The surface this nanobody covers is a patch of strands and loops, bordered by a little helix, on pyridoxamine 5'-phosphate oxidase from the Terrabacteria group. Every structure here is a model, so read each effect on binding as computed rather than measured.

Target: MSGDLRDVLRALPGFPPSLPELSVEEAPEDPTVLFRRWLNDAIAEGSRQPHAFDLLTLRPDGAPVGRVLIVKEIDGRGVHFSTHESSRKGAHLAANPVASMLFFWRESGRSVRLTGTVDSLSDEESARDWEQRPNYDGAPNPDWRLYALAPTEAEFMQAREDRRHVRVEYLLGADGWSRGHVTTPAG

Starting nanobody: QVQLVESGGGLVQAGGSLRLSCAASGFTYSLTAMAWFRRAPGKEREFVAAIRVAAGLWFYTDSVKGRFTISRDHAKNTVSLQMNSLRPEDTAVYYCAAQERNQTVSNEEIYDYWGQGTRVTVSA

Backbone model:
Amino acid sequence: MSGDLRDVLRALPGFPPSLPELSVEEAPEDPTVLFRRWLNDAIAEGSRQPHAFDLLTLRPDGAPVGRVLIVKEIDGRGVHFSTHESSRKGAHLAANPVASMLFFWRESGRSVRLTGTVDSLSDEESARDWEQRPNYDGAPNPDWRLYALAPTEAEFMQAREDRRHVRVEYLLGADGWSRGHVTTPAG
Amino acid sequence: QVQLVESGGGLVQAGGSLRLSCAASGFTYSLTAMAWFRRAPGKEREFVAAIRVAAGLWFYTDSVKGRFTISRDHAKNTVSLQMNSLRPEDTAVYYCAAQERNQTVSNEEIYDYWGQGTRVTVSA
Repeated sequence: MSGDLRDVLRALPGFPPSLPELSVEEAPEDPTVLFRRWLNDAIAEGSRQPHAFDLLTLRPDGAPVGRVLIVKEIDGRGVHFSTHESSRKGAHLAANPVASMLFFWRESGRSVRLTGTVDSLSDEESARDWEQRPNYDGAPNPDWRLYALAPTEAEFMQAREDRRHVRVEYLLGADGWSRGHVTTPAG
Repeated sequence: QVQLVESGGGLVQAGGSLRLSCAASGFTYSLTAMAWFRRAPGKEREFVAAIRVAAGLWFYTDSVKGRFTISRDHAKNTVSLQMNSLRPEDTAVYYCAAQERNQTVSNEEIYDYWGQGTRVTVSA
């Protein structure tokens, strides 16, 4: 009898039984504070590649495409990542500087989506990022570019054992960050 | 310390255009928004336009929507206000301001840094 993929997928283990909580009332006004905390929690829990994310960009025809990159730093300009400027994702960002970052931390049942504007950082900062790579061989790479995504929207999701997952949404506007609470369904 | 210097004011006839610039110097990475305010003769200072500097979101008071455009040049740390279809009631001293507090853009009391202002006069 051939294995049925549906049966295999339904049998996979879910999230761990002891999940952290998200207190909507105690969530910070600035989503970058919450993002830093959740990233630090993932690091402390030993999550594999906790700084990895899917960068979603738009092709010129409007189709969304994604690829996995890693966070390099977080500062007032936003969340930093780097790649080759001549790459397809570099060209997508040059044509449309809006993107999303999607983080998923399975061990804690957490996801974060950051959506915003992307700006390229300086030649000096980009060269320094290149030089700090583990496999740096001493050769410069002027095609290497450091970018920062400045969030204008954010979504934080905490899975729950009872499957009534908590979602906090942030939106940046004239009055600063505003936030709302959604308790399922997600989306 | 952040310093703001405005330029581009002057005299223009109604229907004309001016471009104001605000150059920021110092450690500007902590700035969350920059804005233009104006004070007309005999009136209190009022909000005109703002930009969330990292995010690039723009906001305008109703009376200038469609006529004024705020923009920024990251390379020069400059925020500009393109003012088109100017009217005599746009006559004012225009001030550049910046905040670090990520608070409401239209409340002048939360802005930490201010320029000295540049005068715009729109003649009938």

On the target, the strands present T117, D119, L172 and W177, one loop carries R77, and another runs through G173, A174, D175 and G176. Numbering is sequential along each chain and follows no antibody scheme. Each mutant is built on, and compared with, the best design so far, called the template. The first template is the starting nanobody, which cannot be placed reliably on the target.

Q: What happens with two replacements in the binder's CDR2, R to N at position 52 and F to D at position 59? Without a dependable pose, neither old residue has known partners.

A: The mutant ranks lower, and the template stays. Its placement is also uncertain, so contacts cannot explain the result.

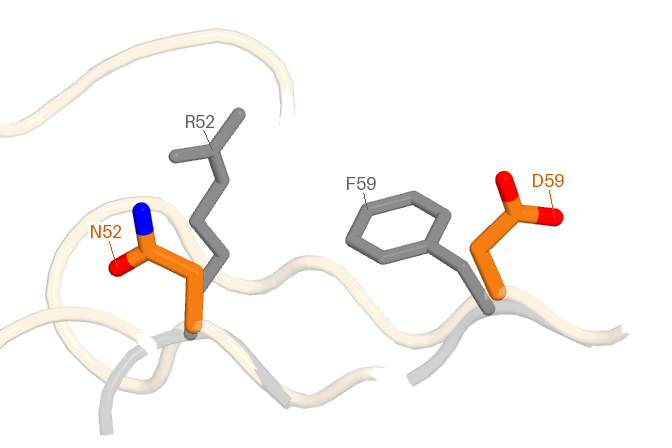
R to N at 52 and F to D at 59, with the old binder overlaid on the new pose, old side chains gray and new ones orange; target residues, blue elsewhere, are too distant to draw. Each close-up shows one of several predicted models, with close polar atoms joined by dashes; the text counts only contacts that most of the models share.

Q: Suppose we enlarge two small residues, A to W at position 55 in CDR2 and T to H at position 104 in CDR3. Neither has assignable contacts. What do you expect?

A: The pair is disfavored by the calculation. No trustworthy pose emerges to tell us why.

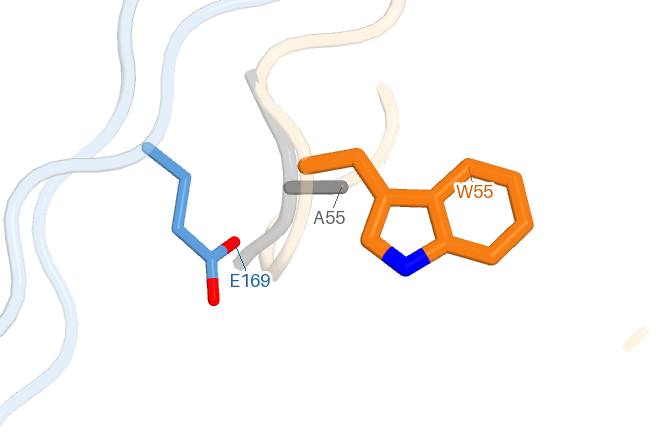
A to W at 55 near target E169, with the old binder overlaid on the new pose.

Q: What about two leucines, F to L at position 59 and T to L at position 104, again with the old partners unknown?

A: This mutant underperforms in silico. It too lacks a settled position, leaving the cause open.

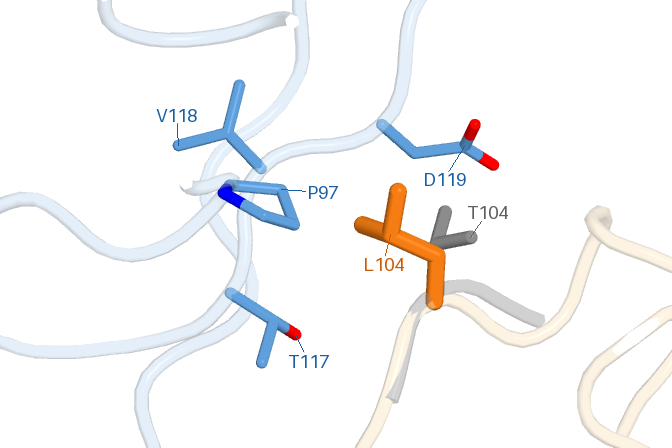
T to L at 104 near target P97, T117, V118 and D119, with the old binder overlaid on the new pose.

Q: How does the same unplaced template respond to W to P at position 58, in CDR2, with T to K at position 104?

A: Predicted affinity is far higher, and this mutant becomes the template. It has a defined pose, in which K104 grazes the target's A174 and D175 while P58 makes no consistent contact. Proline restricts the backbone and may shape CDR2, and lysine may suit the nearby acid, but we cannot separate their effects.

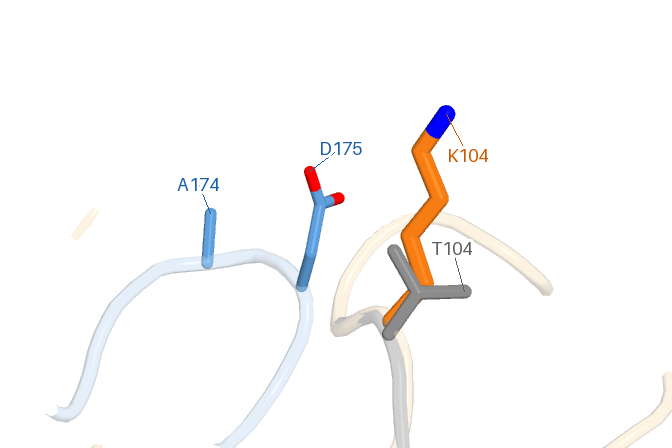
T to K at 104 beside target A174 and D175.

Q: Now take Y to V at position 29, in CDR1, and A to T at position 55. Y29 lies against the target's R77 and hydrogen-bonds to it, while the backbone of A55 bonds to target T117. What follows?

A: The mutant ranks far lower and has no reliable pose, so the template is kept. Valine lacks both the ring and the hydroxyl of tyrosine, and a branched threonine may crowd the close approach to T117.

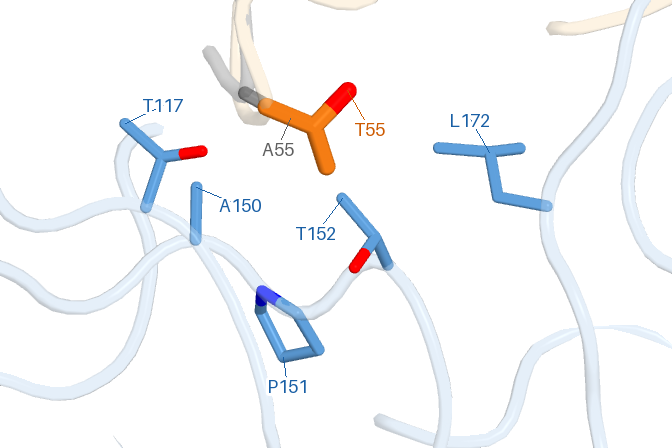
A to T at 55, overlaid on the template's pose, among target T117, A150, T152 and L172.

Q: Does it matter where CDR3 carries its lysine? Consider Q to K at position 103 and K to N at position 104. Both old residues brush the target's A174 and D175, and Q103 also skims its G176.

A: Predicted affinity is about the same, and the template stays. K103 forms a salt bridge with target E29, and N104 hydrogen-bonds to target D175. Exposed polar groups give up water to pair with each other, which may be why these contacts bring no net gain.

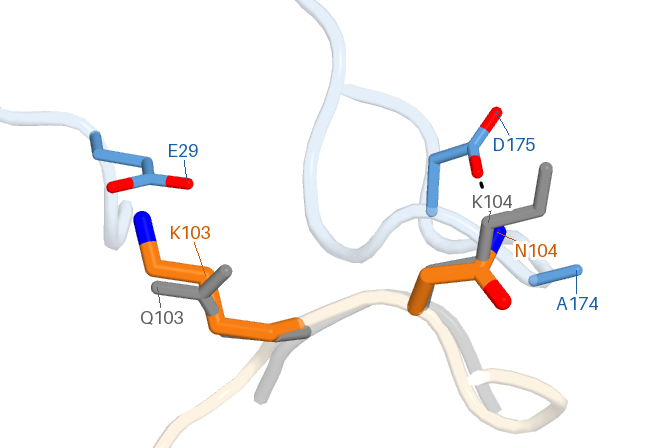
Q to K at 103 and K to N at 104, with target E29, A174 and D175.

Q: What of R to S at position 52 with N to Y at position 102? R52 rests on the target's L172 and hydrogen-bonds to the backbone of its G173 and A174. N102, in CDR3, only grazes target L172, D175, G176 and W177.

A: The combination is computed to be strongly unfavorable, and the pose becomes uncertain. Serine is probably too short to reach the loop backbone, while tyrosine may be too bulky at 102.

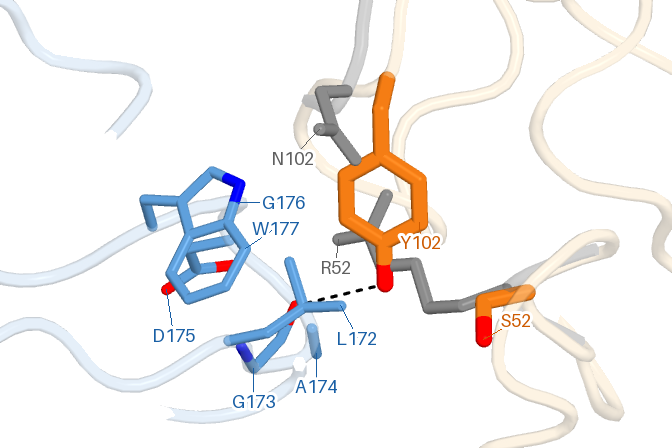
R to S at 52 and N to Y at 102, beside target L172 through W177.

Q: Try two rings, A to Y at position 55 and Q to H at position 103. A55 has its backbone bond to target T117, and Q103 lightly meets target A174, D175 and G176. Where does this rank?

A: It ranks far lower, with no dependable placement. Position 103 has accepted lysine in another pairing, so crowding at 55 is the likelier cause, though that is an inference.

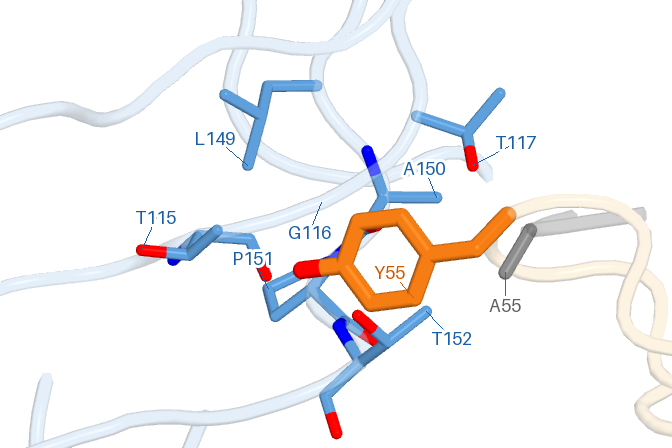
A to Y at 55, overlaid on the template's pose, near target T115, T117, A150 and T152.

Q: What if A to T at position 55 comes with V to F at position 105? A55 bonds to target T117. V105, in CDR3, sits against target A174, and their backbones share a hydrogen bond.

A: The calculation strongly disfavors this mutant and cannot settle on a pose. Both old residues bond through their backbones, which requires a close approach, and larger side chains could hold the chains apart.

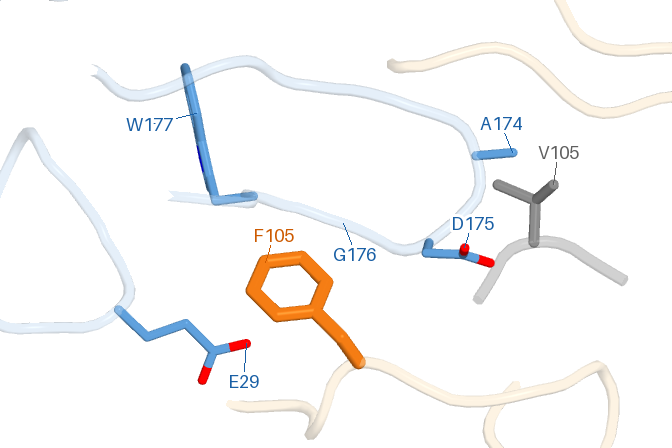
V to F at 105, overlaid on the template's pose, near target E29 and A174 through W177.

Q: Consider R to Y at position 52 and I to K at position 110. R52 contacts target L172 and the backbone of G173 and A174, whereas I110, in CDR3, has no persistent partner. Your prediction?

A: The mutant outperforms the template in silico, and both replacements are carried forward. Y52 still lies on L172 and now hydrogen-bonds to the backbone of target G173 and G176, while binder N102 settles against target W177. Tyrosine plausibly suits the site by offering a ring to the leucine and a hydroxyl to the loop. K110 makes no lasting contact, although an indirect contribution remains possible.

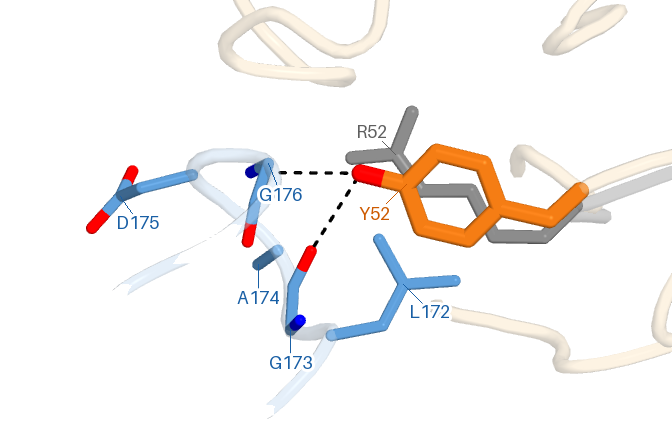
R to Y at 52 beside target L172 through G176.

Q: What comes of F to R at position 59 and R to V at position 101? F59 covers the target's G173 and A174, and R101, in CDR3, has no regular contact with the target.

A: Predicted affinity is much lower, and the binder can no longer be placed with confidence. Glycine and alanine offer a shallow, uncharged surface, which probably suits a phenyl ring better than a flexible, charged arginine.

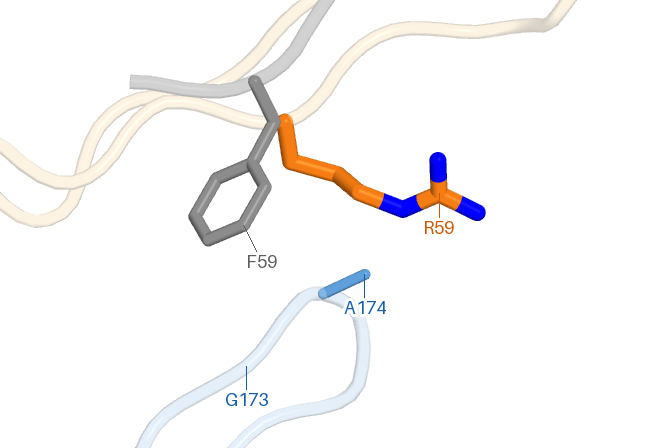
F to R at 59 beside target G173 and A174.

Q: How about Y to K at position 29 with V to G at position 105? Y29 leans on and bonds to target R77, while V105 meets target A174 through both packing and a backbone bond.

A: This mutant underperforms by a wide margin in silico. The pose shifts: K29 finds no stable partner, and G105 only brushes target A174 and D175. Binder L57 gains packing against target T152, but binder N102 loses its packing against target W177. Lysine may be repelled by R77, and glycine may loosen CDR3.

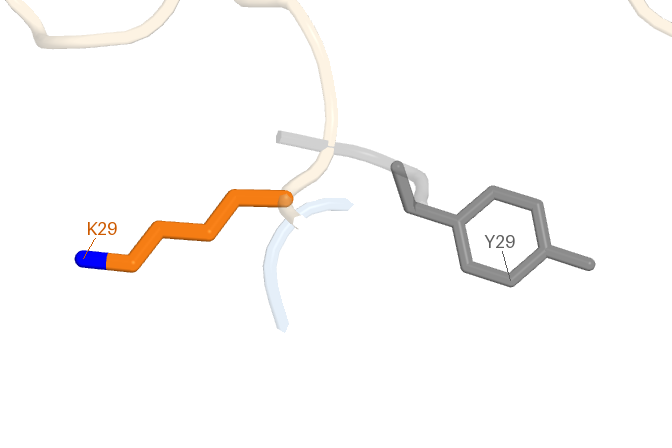
Y to K at 29, with the old binder overlaid on the new pose and no target residue near enough to draw.

Q: Take Y to L at position 52 and Q to A at position 103. Y52 rests on target L172 and bonds to the backbone of G173 and G176, a loop that Q103 merely skims. What happens?

A: The pair is computed to be highly unfavorable, leaving no credible pose. Leucine is hydrophobic, but its side chain cannot hydrogen-bond, which suggests that packing alone is insufficient at 52.

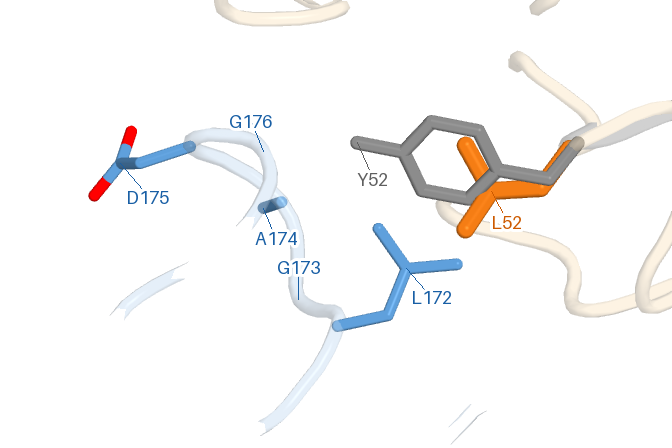
Y to L at 52, overlaid on the template's pose, beside target L172 through G176.

Q: And Q to N at position 103 with V to F at position 105? Q103 has only glancing contact with target A174 through G176, while V105 nestles against A174 and bonds to its backbone.

A: The mutant ranks far lower, and its placement is unresolved. Phenylalanine at 105 has now fared this way with two different companions, strengthening the suspicion that it is too large there.

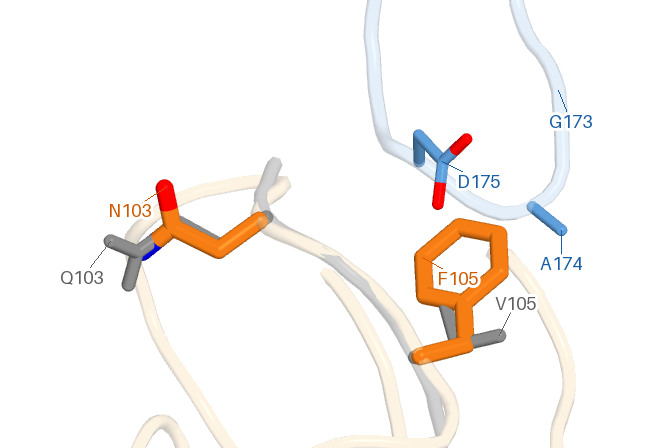
Q to N at 103 and V to F at 105, overlaid on the template's pose, with target G173, A174 and D175.

Q: What do you make of Y to R at position 52 and A to G at position 54, both in CDR2? Y52 engages target L172, G173 and G176, and A54 presses against target R77.

A: Predicted affinity is lower, so the template holds. R52 resumes its earlier contacts with target L172, G173 and A174. G54 gives up packing on R77 and only grazes target T117, D119 and A150. Elsewhere, binder Y29 loses its hydrogen bond to R77, while binder L57 gains contact with target T152. The alanine methyl may help position R77, but the return to arginine could also account for the drop.

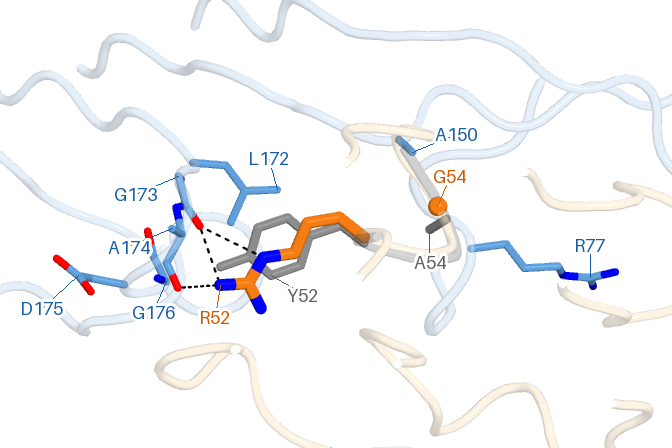
Y to R at 52 and A to G at 54, with target R77, A150 and L172 through G176.

Q: Suppose we make Y to F at position 29 and L to Y at position 57. Y29 both packs against and hydrogen-bonds to target R77, and L57, in CDR2, touches target L172. How does it fare?

A: It is heavily disfavored by the calculation. F29 still lies against R77 and Y57 against L172, but the hydrogen bond from position 29 is gone. That points to the hydroxyl, although the larger residue at 57 may carry a cost the contacts do not reveal.

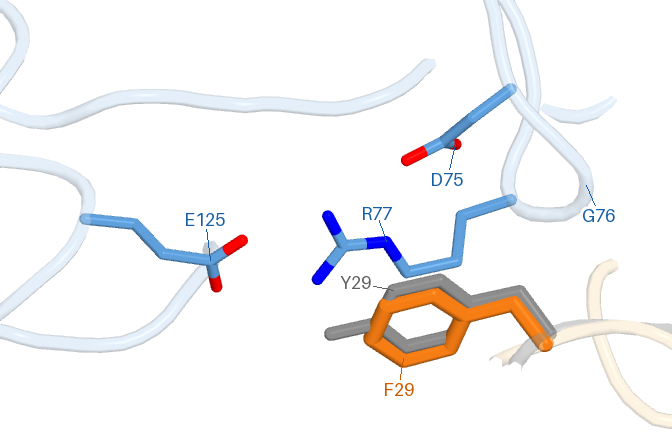
Y to F at 29 among target D75, G76, R77 and E125.

Q: What about N to V at position 102 and K to S at position 104? In the current template, N102 sits against target L172 and W177, and K104 lies along target D175.

A: The mutant ranks higher and becomes the template. V102 packs against target G176 and W177, while S104 lightly touches target A174, D175 and G176. A compact nonpolar valine plausibly suits the tryptophan better than an amide does, though serine may share the credit.

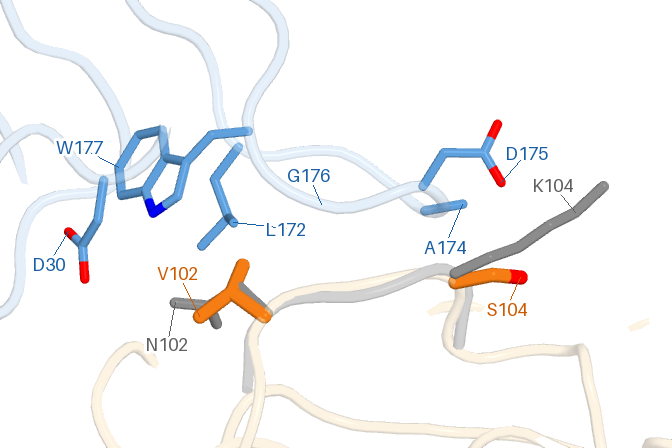
N to V at 102 and K to S at 104, with target L172, D175, G176 and W177.

Q: Where would you place Y to K at position 52 with F to I at position 59? Y52 contacts target L172 and the backbone of G173 and G176, and F59 lies over target G173 and A174.

A: Predicted affinity is far lower, no reliable pose remains, and the template is retained. Lysine can donate hydrogen bonds but lacks the flat group that tyrosine and arginine share, and isoleucine lacks the face of a phenyl ring. Either loss might spoil the fit to the loop.

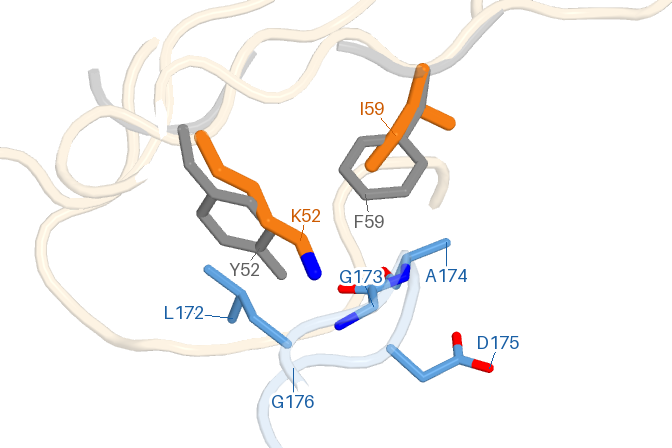
Y to K at 52 and F to I at 59, overlaid on the template's pose, beside target L172 through G176.

The best design overall carries Y52, P58, V102, S104 and K110. It ranks far higher than the start, and its modeled interface is confident.

Final nanobody: QVQLVESGGGLVQAGGSLRLSCAASGFTYSLTAMAWFRRAPGKEREFVAAIYVAAGLPFYTDSVKGRFTISRDHAKNTVSLQMNSLRPEDTAVYYCAAQERVQSVSNEEKYDYWGQGTRVTVSA

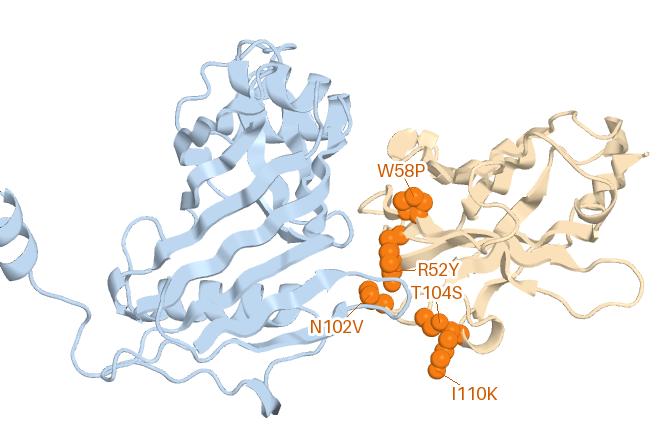
The whole final complex, with the target pale blue, the binder pale orange and side chains that differ from the start shown as orange spheres.

So what does this target want? Replacements come in pairs throughout, so preferences at single positions are inferences. Around the target's stretch from L172 to W177, the predictions favor close packing and hydrogen bonds to backbone. On the binder, that means a flat hydrogen-bond donor at 52, preferably tyrosine, with leucine at 57, phenylalanine at 59 and compact valines at 102 and 105.

Around target R77, they favor tyrosine at 29, hydroxyl included, and alanine at 54, with another alanine at 55 bringing the backbone up to target T117. The binder's framework also takes part, though it is never varied: R72 forms a salt bridge with target D119, and H74 hydrogen-bonds to that aspartate while resting on R77. Proline at 58 arrives together with the defined pose and may act through loop shape, while 103 and 104 appear to accept several polar residues.

The predictions disfavor added bulk at 55, phenylalanine or glycine at 105, loss of the ring at 59, and side chains at 29 or 52 that give up either flat packing or hydrogen bonding.